Designing a nanobody against an IS200/IS605 family transposase

The target, a bacterial IS200/IS605 family transposase: MAGHVYHELFVHLVWHTKQSEPMLAGELEPQVHDYLRRRCQMAKGLYIHAIDGTPTHVHLALNYEPWWAVSEIVKDLKGACSHDINAIAGQKVLEWQRGFGAVSFGKGNLGVVRKYIVSQKQHHAKGMLHERLERIAFDEENDGKELGQRTADTDAAGDSV

The starting nanobody, numbered sequentially along its chain: QVQLQESGGGLVQPGGSLRLSCTASESLASIIVMGWYRQISGKERELVARIFLFNGKTDYSDSVKGRFTITRDNTKNTVYLQMNSLKRGDTAVYYCNARLLDGVSPYEIWGQGTQVTVSS

This is the structural model for those sequences.
């Protein structure tokens, strides 16, 4: 059976608004969640299982085909979302902090991860946080120190941002 | 599909007041920004006032600032434009506008327009 690959690639993703400002205010939060869910549903090889969060960040559980790089999934989702929301609003109302958290998990843990995600506001209000799923490595902007072009910057004119 | 129904236009004397209403066929929760544009005869539509429904922030053109007020009533799926101290230069067709996402697809929806005439 050449060309067919068995895979169980499940990942929990988390990322924040710029400086963790509560930009996902009111009804914008569920609209952003719906946007991200629909983007995953339309994307070939992404399978979303849960999305929720707070006004300052989002959590996703998804599985994906082996030809995706996790960083490309995140950049596609964050970039398209902020671009389209801001275009419709006619001004900048949403900006993401650079960086994200990604933690793989086994398919047997999907139920636990989904439950954690859909109860996000309750968990943060009660201080019942899962350390590993809340962990984020923020990418710092190195506008003048980039040794080579970042992957996201290779489509630009090649100057540092 | 969200549809917009406008009402409240008419004839008014200078210095008078009108209140325009725009009712959405669905909950305002799906709408990111809603507002009023006007088309003065022979000109392009121009923004009059808008409200960002997720946080309630408002934005006004300079020509109406201090005279017009945009508000919302989520229980009636309605946005209002209270127009005070009307001037002859406010004579135009006023259009309600909504911008929203259906999933990832952006939509811009216009009402049919309502005539406001400021004349003695």
């Amino acid at each position: 059976m050449a060309g067919h690959v068995y895979h169980e690639l499940f990942v929990h993703l988390v990322w924040h608004t710029k400086q963790s400002e509560p930009m996902l205010a009111g009804e914008l939060e569920p609209q952003v969640h719906d946007y991200l869910r629909r983007r995953c549903q339309m994307a070939k090889g992404l399978y979303i299982h849960a999305i929720d969060g707070t006004p300052t960040h989002v959590h996703l559980a998804l599985n994906y085909e082996p030809w995706w790089a996790v960083s490309e999934i995140v950049k596609d989702l964050k970039g398209a979302c902020s671009h389209d929301i801001n275009a419709i609003a006619g001004q900048k109302v949403l900006e993401w902090q650079r960086g994200f958290g990604a933690v793989s998990f086994g398919k047997g843990n999907l139920g636990v991860v989904r439950k954690y995600i859909v109860s996000q506001k309750q968990h943060h209000a009660k201080g019942m946080l899962h350390e590993r799923l809340e962990r984020i490595a923020f990418d710092e902007e190195n506008d003048g120190k980039e040794l080579g072009q970042r992957t996201a910057d290779t489509d630009a004119a090649g100057d540092s941002v | 599909q969200v549809q917009l129904q406008e009402s409240g236009g008419g004839l008014v004397q200078p210095g008078g007041s009108l209140r325009l209403s725009c009712t959405a066929s669905e909950s305002l929760a799906s709408i990111i920004v809603m507002g009023w544009y006007r088309q003065i005869s022979g000109k392009e539509r121009e923004l009059v006032a808008r409200i960002f429904l997720f946080n309630g922030k408002t934005d006004y053109s300079d020509s109406v600032k201090g005279r017009f007020t945009i508000t919302r009533d989520n229980t009636k799926n309605t946005v209002y434009l209270q127009m005070n101290s009307l001037k002859r230069g406010d004579t135009a067709v006023y259009y309600c506008n909504a911008r929203l996402l259906d999933g990832v697809s952006p939509y811009e929806i216009w009402g049919q327009g309502t005539q406001v005439t400021v004349s003695s």

All structures and binding outcomes here were predicted by computation, and none was measured.

The first mutant combined A29R, F54Y and L100I, and was predicted to weaken binding greatly. In CDR1, R29 kept alanine's packing on target E27 and its backbone hydrogen bond to target Q31. In CDR2, F54 had lain against target A25, L28 and V93, and tyrosine lost A25. In CDR3, position 100 only grazed target I88 before and after, but its neighbour L101 stopped packing there. These modest shifts did not clearly account for so large a drop.

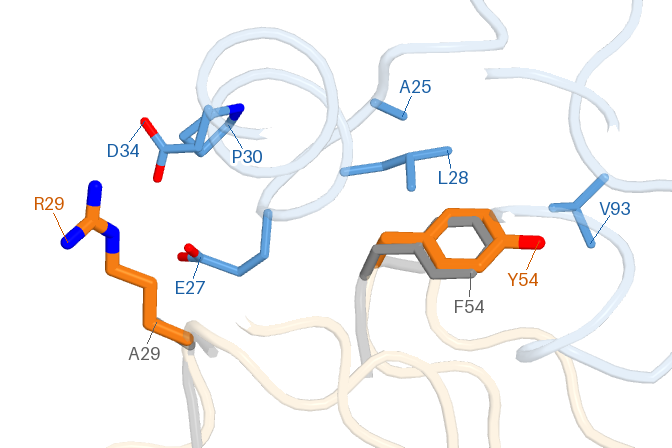
F54Y and A29R with target A25, E27, L28 and V93, showing old side chains in gray, new ones in orange and target residues in blue. The close-ups each come from a single predicted structure, whose polar contacts are dashed; the text goes by what most predictions agree on, which may be fewer bonds.

F54I with R99W was also expected to hurt badly. F54 had covered the nonpolar patch of target A25, L28 and V93, while R99 in CDR3 had rested on target I88. The mutant could not be placed reliably on the target, so its contacts were unknown. Branched isoleucine may have covered less than a flat ring, or tryptophan may have been too bulky.

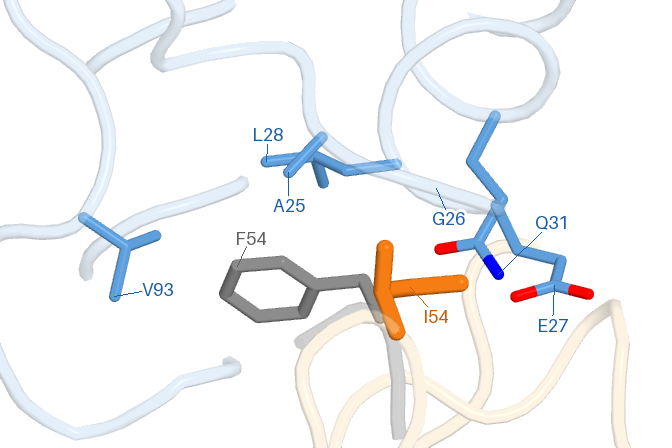
F54I, laid onto the earlier pose, with target A25, L28 and V93.

F54R alone was predicted to destabilize the complex severely, and left no dependable binding pose. Here the loss belonged to a single replacement. Target A25, L28 and V93 offer hydrocarbon side chains, which suit a phenyl ring but probably could not compensate for burying arginine's charge.

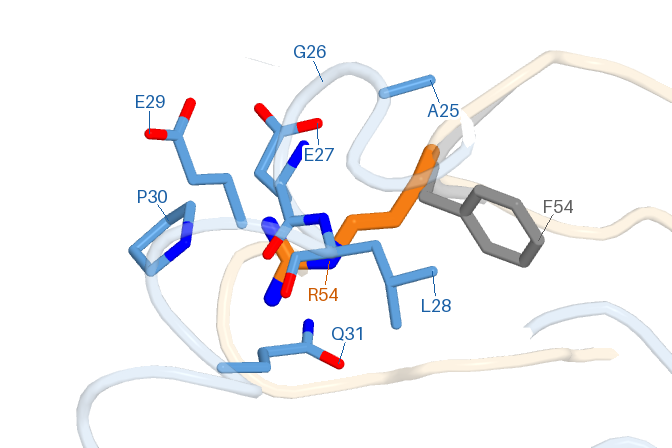
F54R, laid onto the earlier pose, with target A25, E27 and L28.

For I32L, V33I and R99E together, the predicted effect was strongly negative. In CDR1, I32 had packed against target I88 and A89, with V33 just brushing both, and R99 had also met I88. No convincing arrangement emerged for the mutant. Reshaping the aliphatic pair could have spoiled the fit, as could placing a carboxylate beside target I88.

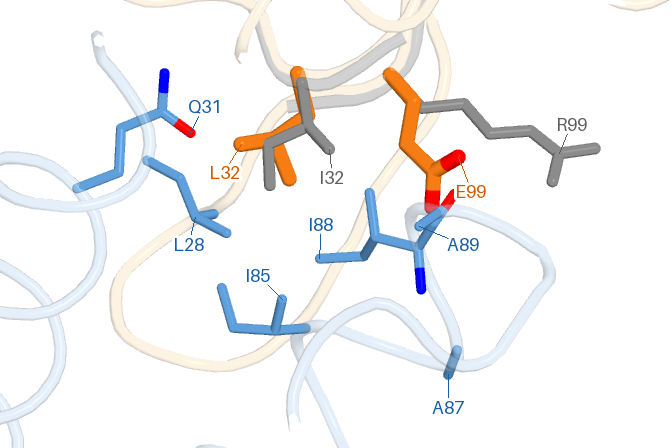
I32L and R99E, laid onto the earlier pose, with target I88 and A89.

Pairing F54M with L100A was predicted to weaken binding sharply, and the nanobody's position became uncertain. Methionine is hydrophobic but flexible, so it may have been a poor substitute for a rigid ring on target A25, L28 and V93. L100 had hardly reached target I88, though shrinking it might have altered the shape of CDR3.

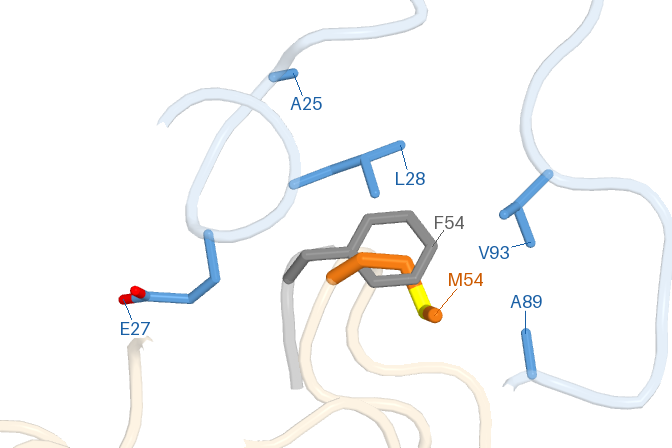
F54M with target A25, L28 and V93.

The mutant carrying I31P, F52S and L101N was expected to hurt binding considerably. I31 had only skimmed target Q31, but F52 in CDR2 had packed on target A89 and Q91, and L101 on target I85 and I88. The new complex was too uncertain to interpret. Serine and asparagine removed hydrophobic surface, and proline could have strained CDR1, so any of them might have contributed.

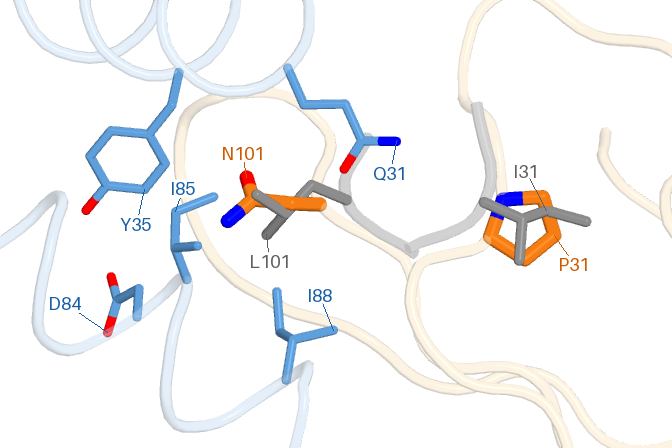
L101N and I31P with target Q31, I85 and I88.

F54Y with L100K was predicted to leave binding about the same. Y54 kept the ring's contacts with target A25, L28 and V93, and K100 remained at the edge of target I88. Tyrosine therefore seemed tolerable at 54, which shifted suspicion in the first mutant toward A29R, L100I or the combination. The starting nanobody remained the best design so far.

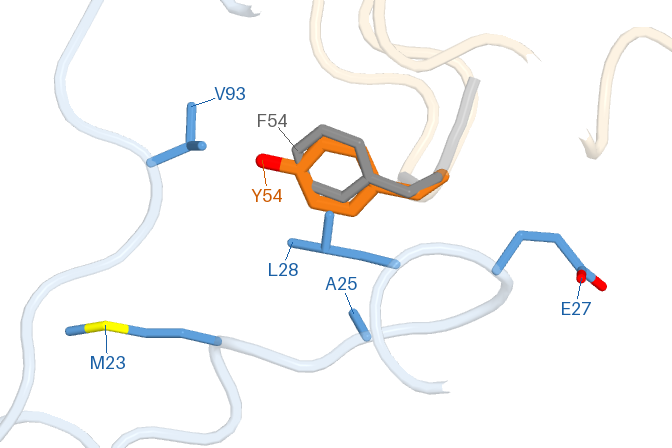
F54Y with target A25, L28 and V93.

A29S, L53Y and F54K had a large negative predicted effect and yielded no trustworthy pose. A29 had contacted target E27 and Q31, while L53 in CDR2 had lightly touched E27. Lysine, like arginine earlier, put a charge where F54 had met target L28 and V93. That was a plausible cause, although the other replacements could not be cleared.

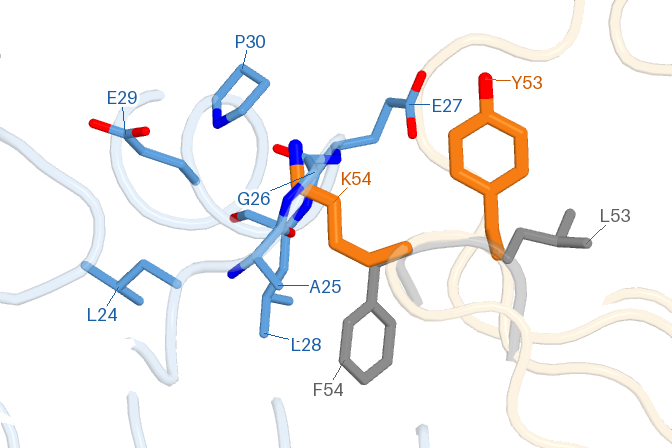
F54K and L53Y, laid onto the earlier pose, with target A25, E27 and L28.

Combining V33I, R50M and G103D was predicted to destabilize the complex greatly, again without a settled pose. All had been marginal contacts: V33 with target I88 and A89, R50 in CDR2 with target A89 and G90, and G103 in CDR3 with target D34, Y35 and R38. Aspartate might have been repelled by target D34, or the loop might have needed glycine's freedom, but the old contacts gave no clear answer.

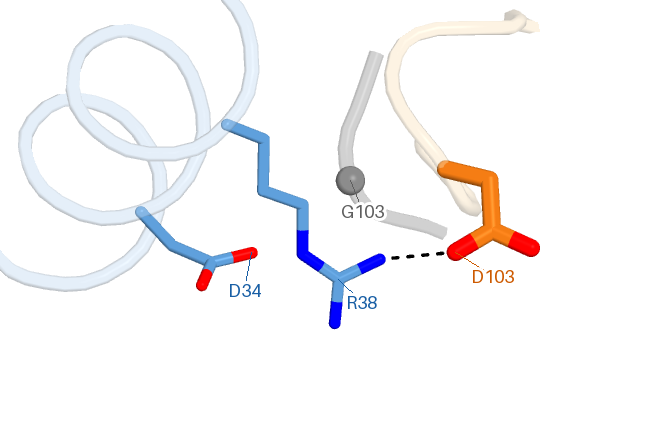
G103D with target D34 and R38.

D102I with G103S, both in CDR3, was expected to hurt substantially. D102 had just reached target R38, whereas isoleucine made no lasting contact. S103 packed on R38, which glycine had only brushed, yet that did not rescue the mutant. Losing a negative charge near the arginine, or restricting the backbone at 103, may have outweighed it.

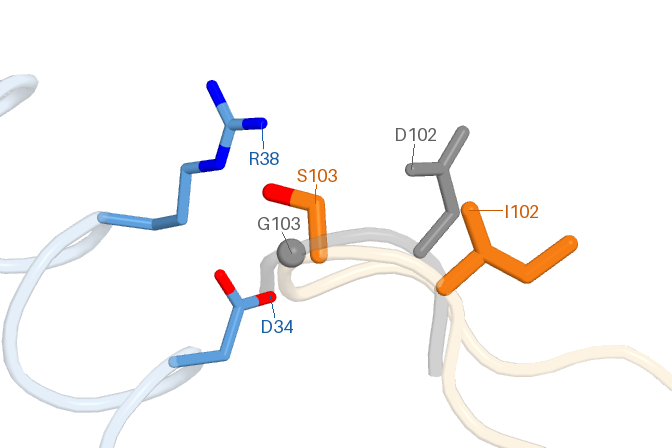
G103S and D102I with target D34 and R38.

L101E by itself was predicted to weaken binding drastically, leaving the docking unresolved. Leucine had packed against target I85 and I88 on a helix. Glutamate would have to shed water to lie there, with no compensating charge from either isoleucine. This suggested a need for a nonpolar residue at 101, consistent with the earlier L101N mutant.

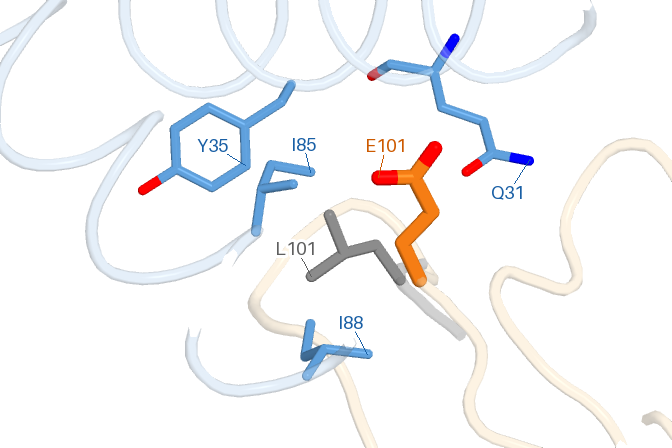
L101E, laid onto the earlier pose, with target Y35, I85 and I88.

N55K, R99K and P106R together were predicted to strengthen binding. In CDR2, K55 lightly touched target V93, where asparagine had made no stable contact. K99 preserved arginine's packing on target I88. In CDR3, P106 had rested on I88, and the longer R106 reached target A87 as well. Meanwhile L101 moved from target I85 and I88 to target Y35. The long hydrocarbon stems of lysine and arginine can pack while their charged tips stay exposed, which may have helped, but no replacement could be credited alone. All were carried forward in the new best design so far.

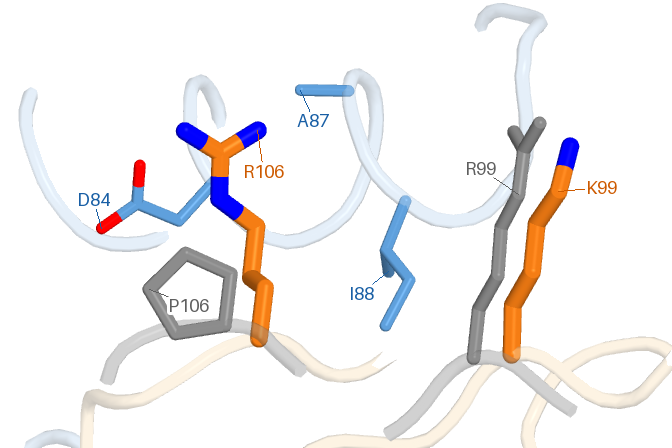
P106R and R99K with target D84, A87 and I88.

Adding R106W and Y107I to that design gave a strongly negative predicted effect. R106 had lain along target A87 and I88, and Y107 had grazed I88, but the mutant found no credible pose. A broad, rigid indole may have fitted this helix less well than a flexible chain, though the change at 107 could also have been responsible.

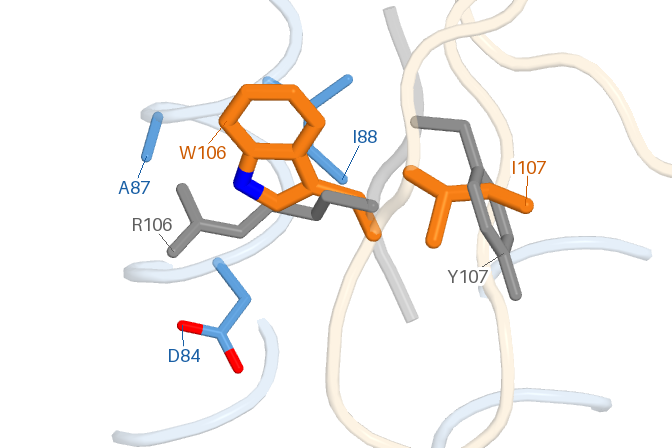
R106W and Y107I with target D84, A87 and I88.

F52L alone was expected to help. Leucine packed on target A89 and Q91 just as phenylalanine had, so the contact partners did not explain the gain. Perhaps a smaller hydrophobic side chain fitted more comfortably where the target's helix gives way to a loop. L52 was kept, making this the best design so far.

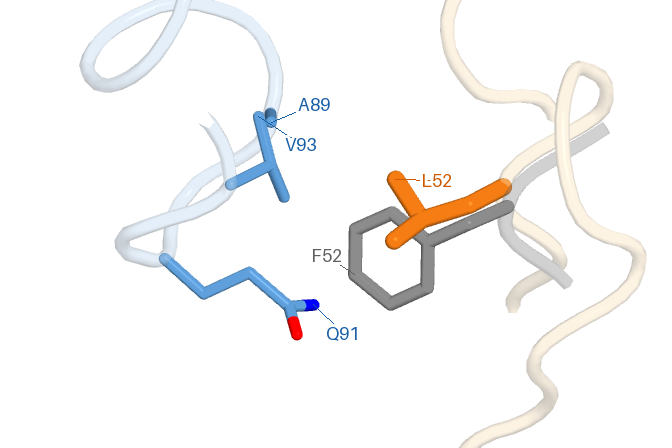
F52L with target A89, Q91 and V93.

The reversion R106P was predicted to make little difference. In the best design so far, R106 now packed on target D84 and I88 and formed a salt bridge with D84. Proline retained only I88, and K99 lost its packing there. In exchange, L101 regained target I88 and the backbone of binder I31 hydrogen-bonded to target Q31. The salt bridge appeared replaceable, but R106 stayed.

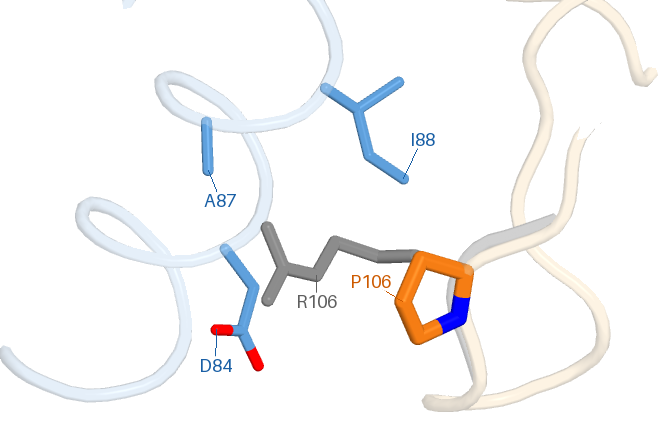
R106P with target D84, A87 and I88.

With R106L, the predicted effect was likewise neutral. Leucine kept the packing on target D84 and I88 without the salt bridge, and binder S30 gained a backbone hydrogen bond to target Q31. Packing on I88, shared by arginine, proline and leucine, seemed more important here than charge. R106 was again retained.

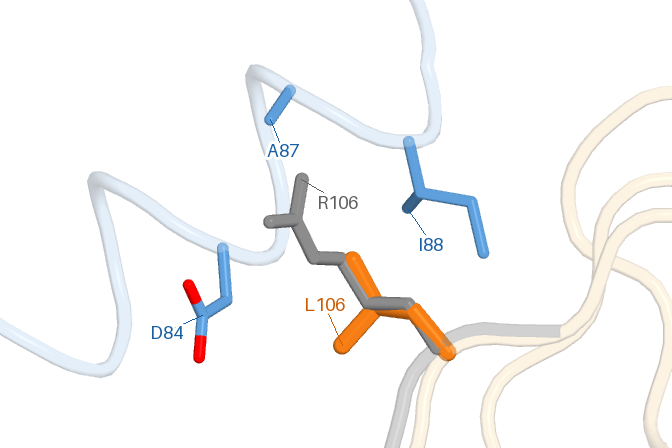
R106L with target D84, A87 and I88.

L100Y with Y107V was predicted to stabilize the complex. Y100 touched target I88 as faintly as leucine had, and V107 gave up tyrosine's slight contact with it. The main changes lay elsewhere: V33 and L101 gained packing on target I88 and R106 on target A87, while I32 lost target A89 and F54 lost target A25. The pair may have acted indirectly, by settling CDR3 against the helix. Both replacements were kept.

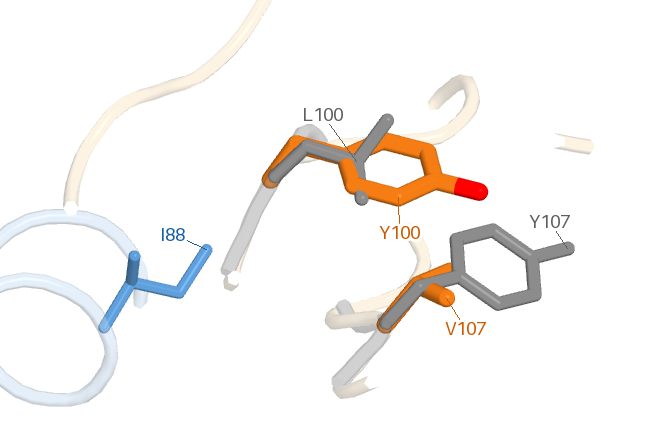
L100Y and Y107V with target I88.

That mutant was the best overall, carrying F52L, N55K, R99K, L100Y, P106R and Y107V. It had a confidently modelled interface and was predicted to bind far more strongly than the starting nanobody.

Its sequence: QVQLQESGGGLVQPGGSLRLSCTASESLASIIVMGWYRQISGKERELVARILLFKGKTDYSDSVKGRFTITRDNTKNTVYLQMNSLKRGDTAVYYCNAKYLDGVSRVEIWGQGTQVTVSS

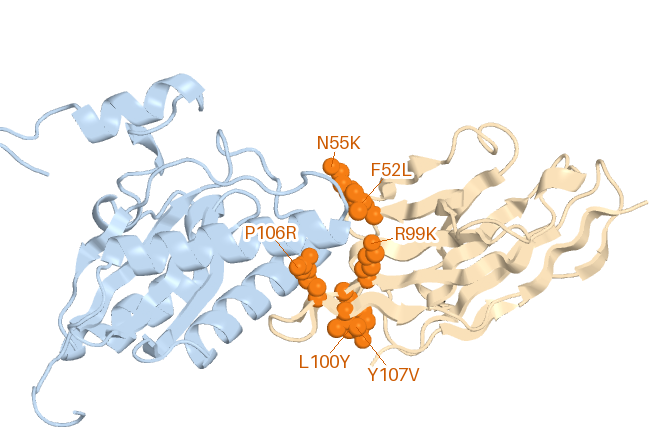
The whole final complex, with the target in pale blue, the binder in pale orange and side chains that differ from the start as orange spheres.

The predictions favored a binder that surrounded target I88 with hydrocarbon, supplied by I32, V33, L101 and the stems of K99 and R106. They favored leucine at 101, which also met target Y35 and I85, an aromatic ring at 54 against target L28 and V93, and leucine over phenylalanine at 52 against target A89 and Q91. Position 106 accepted arginine, proline or leucine, so its salt bridge to target D84 looked optional. The final model also had V104 on target Y35, R38, R39 and M42, A29 against target E27 and Q31, and K57 and D59 hydrogen-bonded to target Q91, though none of these was tested alone.

The clearest things the predictions disfavored were arginine at 54 and glutamate at 101, each a charge on a nonpolar patch. Non-aromatic residues at 54, changes to D102 or G103, and tryptophan at 99 or 106 also warranted caution, although most of that evidence came from combined replacements.